# Shaping a nanobody to a charged zinc-finger surface

How does a binder grip a surface where acidic and basic side chains lie among exposed aromatic rings? It has to cover the rings while giving each charge it buries a partner in place of water. That is the problem posed by this site on a ubiquitin-hydrolase Zn-finger-containing protein from Micrococcaceae. The structures and effects on binding described here are a prediction model's guesses, presumably sensible but never measured.

The target: MENRSNNRPIPGISLSSVPSGTGCLECLSGAEPGWWVHLRRCAQCGHIGCCDSSPSQHASAHARTLGHPVITSYEPEEDWFYETNTKKFFRGPRLPDPQSRPLEQPVPAPAEKVPTDWRERIHR

The starting nanobody, numbered sequentially along its chain: DVQLVESGGGLVNPGGSLRLSCAASGRTFSSYSMGWFRQAPGKEREFVVAIKSDGTTADAVSLEGRFTISRDNAKNTVYLQINSLRPEDTAVYYCASNFDYYDDDLPSPKYYDYWGQGTLVTVSS

Predicted starting complex, target first:
Amino acid sequence: MENRSNNRPIPGISLSSVPSGTGCLECLSGAEPGWWVHLRRCAQCGHIGCCDSSPSQHASAHARTLGHPVITSYEPEEDWFYETNTKKFFRGPRLPDPQSRPLEQPVPAPAEKVPTDWRERIHR
Amino acid sequence: DVQLVESGGGLVNPGGSLRLSCAASGRTFSSYSMGWFRQAPGKEREFVVAIKSDGTTADAVSLEGRFTISRDNAKNTVYLQINSLRPEDTAVYYCASNFDYYDDDLPSPKYYDYWGQGTLVTVSS
């Protein structure tokens, strides 16, 4: 993490974007198989999508299709940002609350959709 | 279980280079992401760089590309090449393995299941 002295905006980040919800938007809207491992937040529009280990990889798909290449973790107590085109991690500005998914939400989620062998079904 | 052993630390001059090694034993190494972290005295553990099983890498912007990871799956070893060393790079460097998650958990220490004991790098001031 580096404190920068110049006040240049970080491309792909909107300080007014709010999260779309508590889980992966597409999975909760009926996409199959409908479960995810970890969640990511689009730093530009607030889209909450499932991570690249998840079966559906909706956060990356959103980044590509919308041209929103900056994501941040939506997992508790994580503050990293990731620029998907350059594959660089960095610390970014605080975005509007909430800062993460609900603490009580299981991982993977939602519990009723997660197969018992889910670890064999994640992407590498 | 996987065991990780770092080596190659030592005292170096500013502007110099150093190559650290992390030898893995136990389970098949080639299926996992591997990462390097560091911890300076009195500071929190910091993400440096990681490499996925498919060879893609990710690193921290703040380190300005001075840290390069590579892997040799035949030897079950990852390497960290550190260039243009500065006194602020003085730290214990840790190798870690993340066998359940790859791309988007790389900077999060809590998702690494296996950790080495660390190797000390000291850059003279």
């Amino acid at each position: 993490m580096e404190n920068r002295s110049n006040n240049r905006p970080i491309p792909g980040i909107s300080l007014s974007s709010v999260p779309s919800g508590t889980g992966c938007l597409e999975c909760l809207s009926g996409a199959e198989p409908g479960w995810w491992v970890h969640l990511r937040r689009c730093a530009q529009c607030g889209h909450i999508g499932c991570c690249d280990s998840s079966p559906s990889q909706h956060a990356s798909a959103h980044a590509r299709t919308l041209g929103h290449p900056v994501i941040t973790s939506y997992e508790p107590e994580e503050d990293w940002f990731y620029e998907t085109n350059t594959k660089k991690f960095f610390r970014g500005p605080r975005l509007p609350d909430p800062q993460s998914r609900p603490l009580e939400q299981p991982v993977p989620a939602p519990a009723e959709k997660v197969p018992t062998d889910w670890r064999e079904r994640i992407h590498r | 279980d996987v065991q990780l052993v770092e080596s190659g630390g030592g005292l170096v001059n500013p502007g110099g280079s150093l190559r650290l090694s992390c030898a893995a034993s136990g389970r098949t190494f080639s299926s996992y992401s591997m990462g390097w972290f560091r911890q300076a005295p009195g500071k929190e553990r910091e993400f440096v760089v990681a490499i996925k099983s498919d060879g893609t890498t990710a690193d921290a912007v703040s380190l300005e590309g001075r840290f390069t990871i590579s892997r040799d799956n035949a030897k079950n070893t990852v390497y960290l090449q550190i260039n243009s060393l500065r006194p602020e790079d003085t730290a214990v460097y840790y190798c870690a393995s993340n066998f359940d998650y790859y791309d988007d958990d790389l900077p999060s220490p809590k998702y690494y299941d296996y950790w080495g004991q660390g190797t000390l790098v000291t850059v003279s001031s």

In the starting model, the binder's Asp59 and Val61 make backbone hydrogen bonds with the target's Phe89, which lies in a strand. The binder's CDR3 loop reaches the target's His38, Arg40, Asp52, Glu78 and Trp80. Each mutant is built on the best design so far and compared with it.

## The far end of CDR3, and CDR2

What does K110R, which exchanges one basic side chain for another in CDR3, do to binding? It is predicted to weaken binding greatly. The binder's Lys110 hydrogen-bonds to the backbone of the target's Pro76 and rests against Glu78, whereas the arginine mutant cannot be placed reliably on the target. Positive charge alone is evidently not enough, and lysine's slimmer shape may matter.

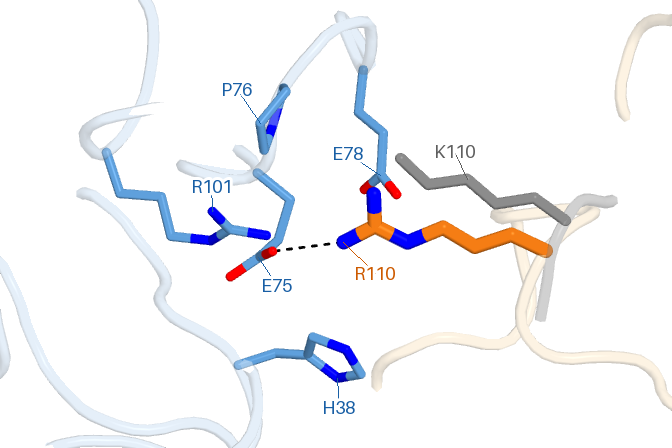
K110R near the target's His38, Glu75, Pro76, Glu78 and Arg101, with the old side chain in gray, the new one in orange and target residues in blue. Each close-up shows one of several predicted models, with close polar atoms joined by dashes; some don't hold up in repeat predictions, and the text doesn't count them.

How does P107S, a few residues earlier in the loop, compare? It scores far below the starting design. The binder's Pro107 lies against the target's Trp80 and Phe89. Serine brings a hydroxyl to that aromatic patch, perhaps an awkward match, but the mutant has no dependable binding arrangement in which to check this.

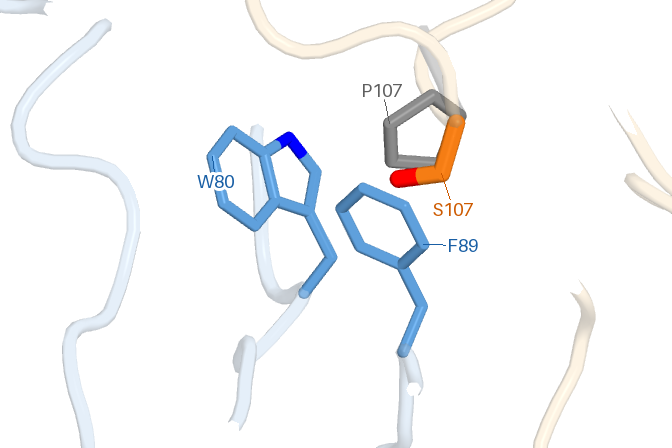
P107S laid onto the earlier design's pose, beside the target's Trp80 and Phe89.

What happens when T57G removes a side chain in CDR2? The result is a large predicted loss, and the complex becomes uncertain. The binder's Thr57 has no lasting contact with the target, so the contacts offer no explanation.

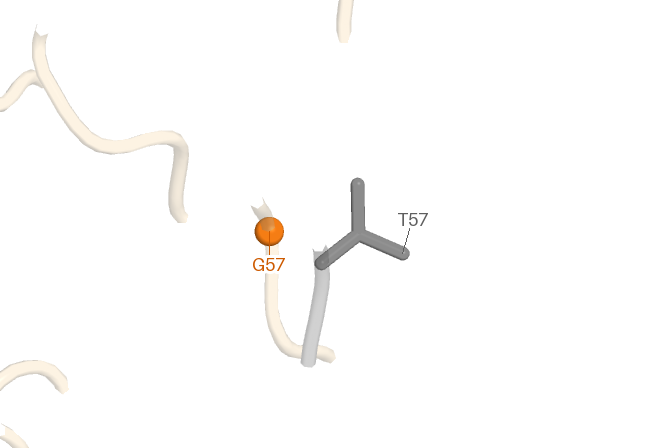
T57G, with no target residue near enough to be drawn.

What about reversing a CDR3 charge with K110D? This mutant is far inferior by the score, and how it would sit on the target is unresolved. Aspartate is probably too short to replace lysine's bond to the target's Pro76, and it would bring negative charge toward Glu78. With arginine also disfavored, the position seems to depend on both shape and charge.

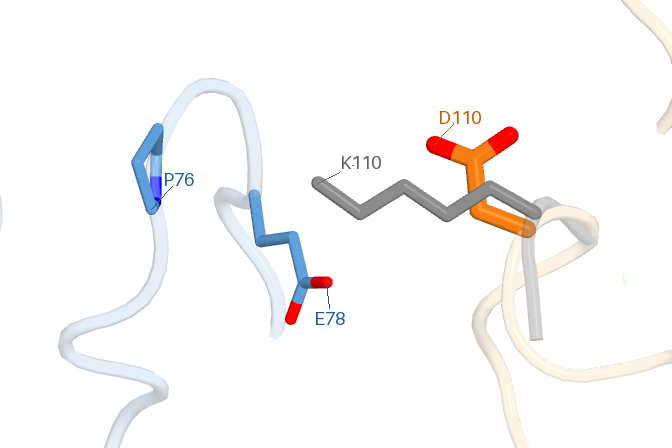
K110D laid onto the earlier design's pose, beside the target's Pro76 and Glu78.

How does an aromatic ring fare in CDR2, with T57Y? It too scores far below the start and yields no trustworthy complex. Both shrinking and enlarging this residue are costly, although it makes no steady contact. Threonine may help shape the binder's own loop, but that is conjecture. The starting design remains the best so far.

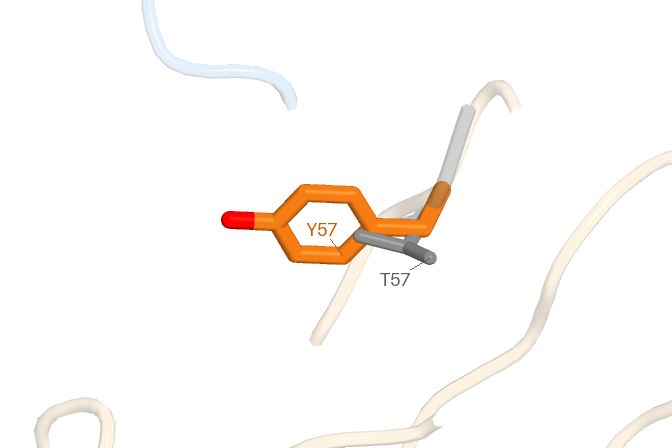
T57Y, with no target residue within drawing range.

## The first half of CDR3

What follows when Y102G takes a ring out of CDR3? Binding is predicted to strengthen, and the mutation is carried forward. The binder's Tyr102 only grazes the target's Ser53, while Gly102 hydrogen-bonds to it through the backbone.

The neighbors adjust as well. The binder's Asp103 stops pressing against the like-charged target Asp52 and forms a salt bridge with the target's Lys87. The binder's Asp104 settles against the target's Tyr82, and Asp105 gains a hydrogen bond to Ser53. Glycine probably lets the loop bend so that these acids find more suitable partners.

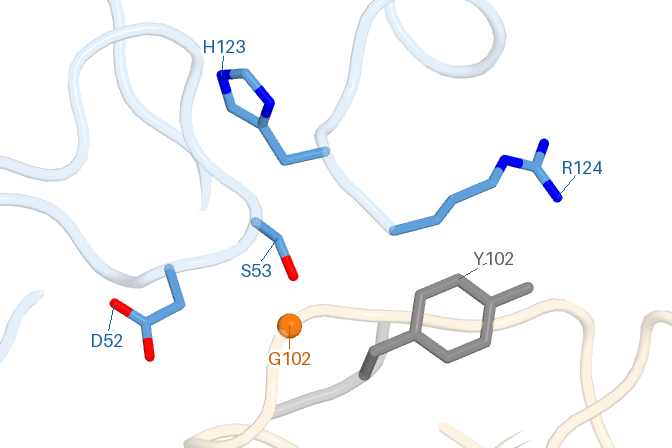
Y102G among the target's Asp52, Ser53, His123 and Arg124.

What is the effect of N98S, near the base of the loop? It scores about level with the best design so far and is not kept. Neither asparagine nor serine holds a contact with the target. New contacts appear elsewhere, including binder Lys52 with the backbone of target Arg124 and binder Phe99 with target Ile122, but they bring no clear predicted gain.

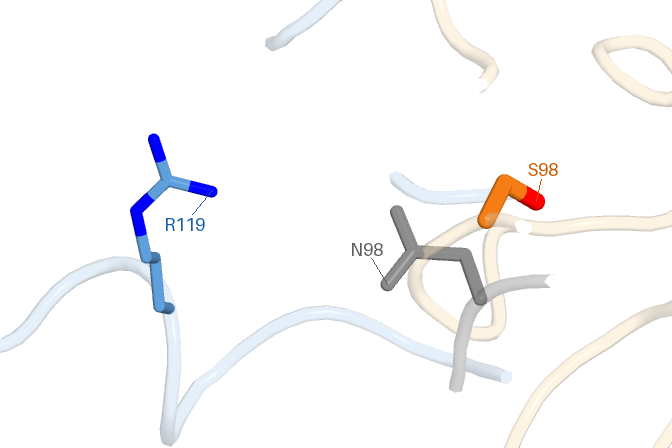
N98S with the target's Arg119.

What does G102P, which puts a rigid residue into the loop, produce? A large predicted loss. The binder's Gly102 bonds through its backbone to the target's Ser53, and with proline no reliable complex emerges. Proline restricts backbone angles and has no amide hydrogen to donate. Since glycine outranks both tyrosine and proline, this position likely needs room and freedom to turn.

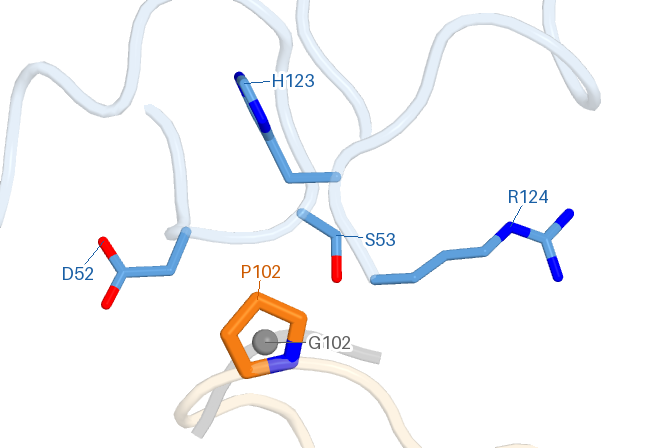
G102P among the target's Asp52, Ser53, His123 and Arg124.

How do two CDR3 mutations, D100G+Y111R, perform together? The pair is superior by the score, and both are carried forward. The binder's Asp100 lies against the target's Arg124, whereas Gly100 only brushes Arg124 and Ile122. Arg111 keeps the hydrogen bond and packing that Tyr111 makes with the target's His38.

Elsewhere, the binder's Phe99 backbone and Lys52 gain hydrogen bonds to the target's Arg124, and binder Asp105 now leans on His38. Glycine may let the loop approach the target's C-terminal tail, and arginine may suit the acidic surroundings of target Glu78. Because they arrive together, neither can be given the credit.

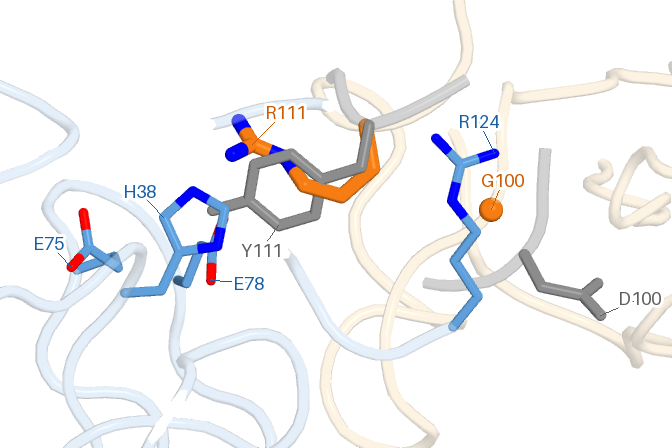
D100G+Y111R with the target's His38, Glu75, Glu78 and Arg124.

What comes of Y101R, between the two new glycines? It is predicted to weaken binding sharply. The binder's Tyr101 hydrogen-bonds to the target's Arg119 and packs against Ile122. Arginine makes only glancing contact with the target's Ser53, Ile122, His123 and Arg124, and binder Asp105 loses its packing on His38. A neutral ring plausibly suits this partly hydrophobic, arginine-rich tail better than another positive charge does.

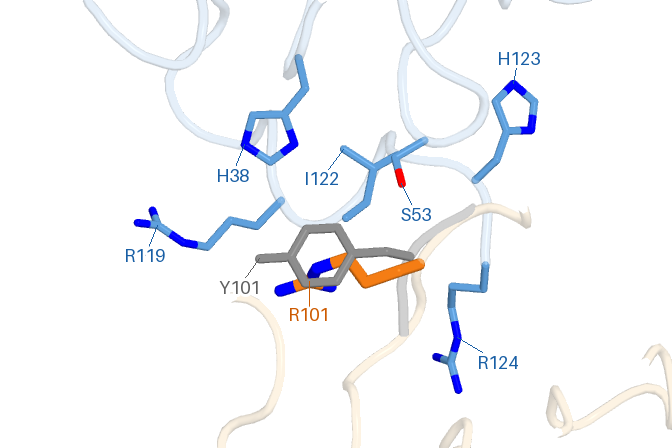
Y101R among the target's His38, Ser53, Arg119, Ile122, His123 and Arg124.

And how does arginine fare one position earlier, in G100R? It scores below the best design so far. Like glycine, it touches the target's tail only lightly, now skimming Ser53 and His123 too. The binder's Tyr101 shifts from the target's Ile122 to His38, Asp105 loses its bond to target Ser53, and Ala58 replaces Thr56 against target Lys87. A long, positive side chain near the target's Arg124 may unsettle the loop without adding a firm contact.

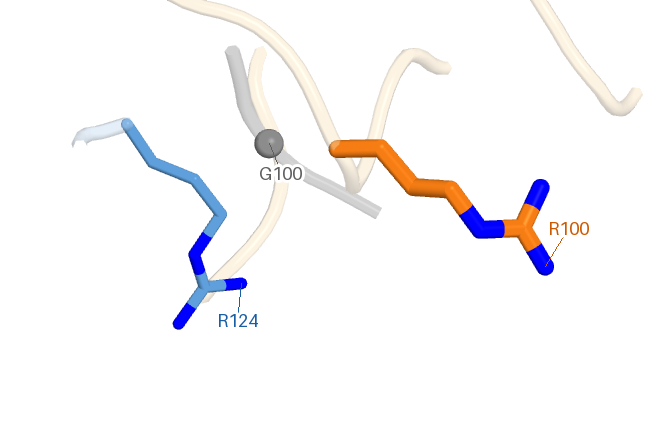
G100R beside the target's Arg124.

## CDR3 along the aromatic patch and Arg40

What does a flexible hydrophobic side chain do, in P107M? Predicted binding is essentially unchanged, so proline stays. Methionine covers the target's Trp80 and Phe89 just as proline does. The binder's Ala58 gains contact with the target's Lys87, while Asp105 loses its packing on His38. Proline's rigid ring is apparently dispensable.

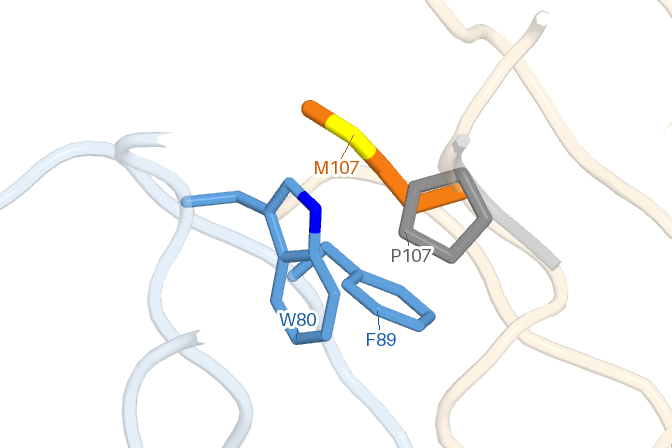
P107M beside the target's Trp80 and Phe89.

What if that side chain is removed altogether, with P107G? This is a predicted gain, and it is carried forward. Glycine gives up the packing on the target's Trp80 and only grazes Phe89. However, the binder's Ala58 now rests on the target's Lys87, and Asp59 pairs with the Lys87 backbone, extending the bonding along that strand. The backbone of binder Asp104 switches its hydrogen bond from target Arg40 to Asp52, and binder Asp105 lets go of His38.

The benefit may come from letting the binder sit closer along the strand. Smallness alone does not explain it, given the large loss with serine. Glycine's unusual backbone freedom could be the difference, though serine was tried in an earlier design.

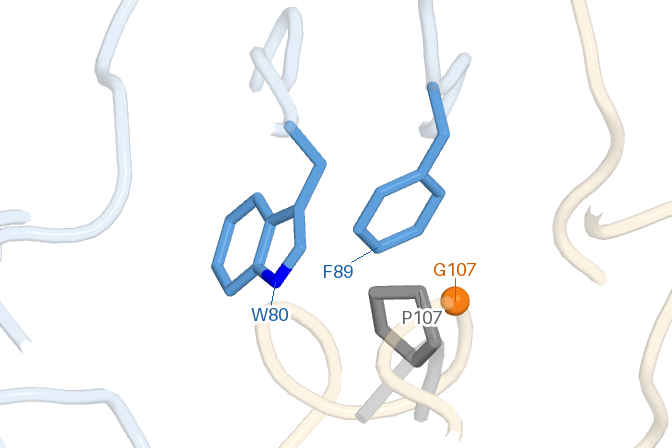
P107G beside the target's Trp80 and Phe89.

What happens when D104L trades an acid for a hydrocarbon of similar size? The mutant scores far below the best design so far. The binder's Asp104 forms a salt bridge with the target's Arg40, hydrogen-bonds with Asp52, and nestles against both as well as Cys51 and Tyr82. Leucine retains only the packing on Asp52 and Tyr82.

The disruption spreads: the binder's Lys52, Asp103 and Ser108 lose contacts with the target's Arg124, Lys87 and Trp80, respectively. Binder Arg111 gains bonds to target His38 and Glu75, but these do not compensate. The carboxylate seems to anchor the loop, despite the like charge on the target's Asp52.

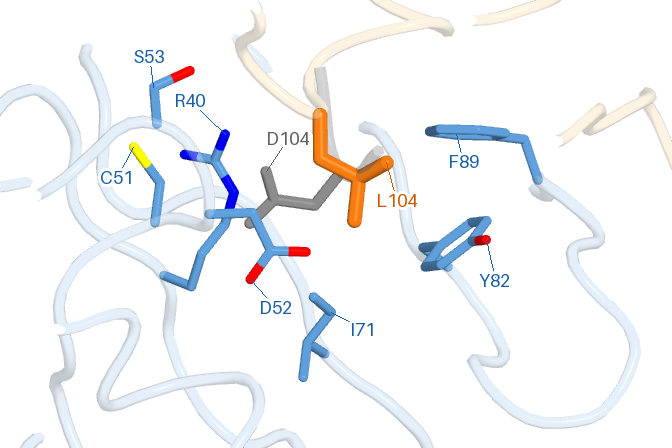
D104L among the target's Arg40, Cys51, Asp52, Ser53, Ile71, Tyr82 and Phe89.

How does D105E+R111Y, which lengthens an acid and restores a tyrosine, compare? It scores about the same and is not adopted. The binder's Glu105 keeps aspartate's salt bridge to the target's Arg40, adds hydrogen bonds to His38 and Ser53, and packs on His38. Tyr111 still lies against His38, but replaces arginine's salt bridge to target Glu78 with a hydrogen bond and packing.

Meanwhile, the binder's Asp59, Ser108 and Lys110 lose contacts with the target's Lys88, Glu78 and Glu77, respectively. Gains and losses may cancel, and the separate effects of the two mutations are unknown.

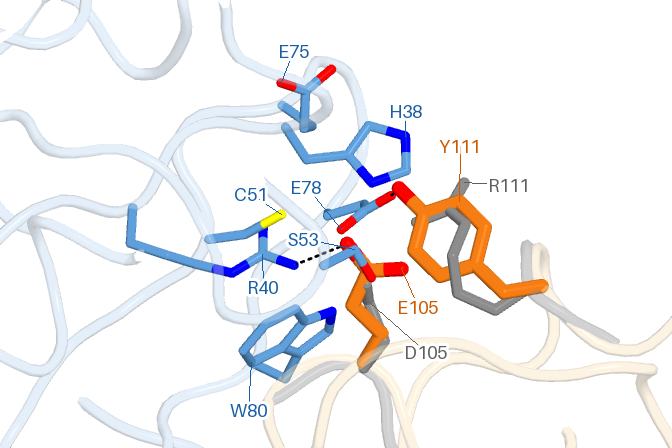
D105E+R111Y among the target's His38, Arg40, Cys51, Ser53, Glu75, Glu78 and Trp80.

## The whole interface

The best design overall carries D100G+Y102G+P107G+Y111R. It scores far above the start, and its interface is modelled with confidence.

Its sequence: DVQLVESGGGLVNPGGSLRLSCAASGRTFSSYSMGWFRQAPGKEREFVVAIKSDGTTADAVSLEGRFTISRDNAKNTVYLQINSLRPEDTAVYYCASNFGYGDDDLGSPKRYDYWGQGTLVTVSS

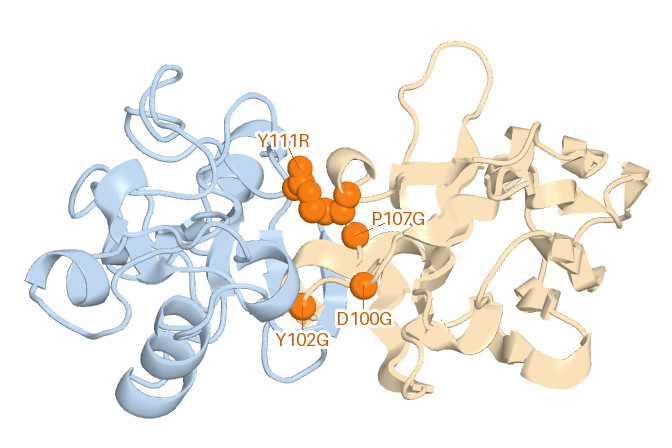
The final complex, with the target in pale blue, the binder in pale orange and the side chains that differ from the start as orange spheres.

So what does this target want? The predictions favor a binder whose Asp59 and Val61 pair backbone to backbone with the target's Lys87 to Phe89 strand, while Phe47, Ala58 and Leu106 cover Phe89. Those binder positions persist in the interface but were never varied.

In CDR3, the predictions favor Asp104 and an acid at 105 facing the target's Arg40, tyrosine at 101 against Ile122, and lysine at 110 beside Glu77 and Glu78. Arginine or tyrosine appears workable at 111, against the target's His38. Glycine is favored at 102 and 107, and less certainly at 100, probably because it helps the loop's backbone and acids reach their partners.

They disfavor arginine at binder positions 100 and 101 near the target's basic tail, proline at 102, leucine at 104, serine at 107, and arginine or aspartate at 110. They also favor keeping the binder's Thr57, even though it has no steady contact with the target.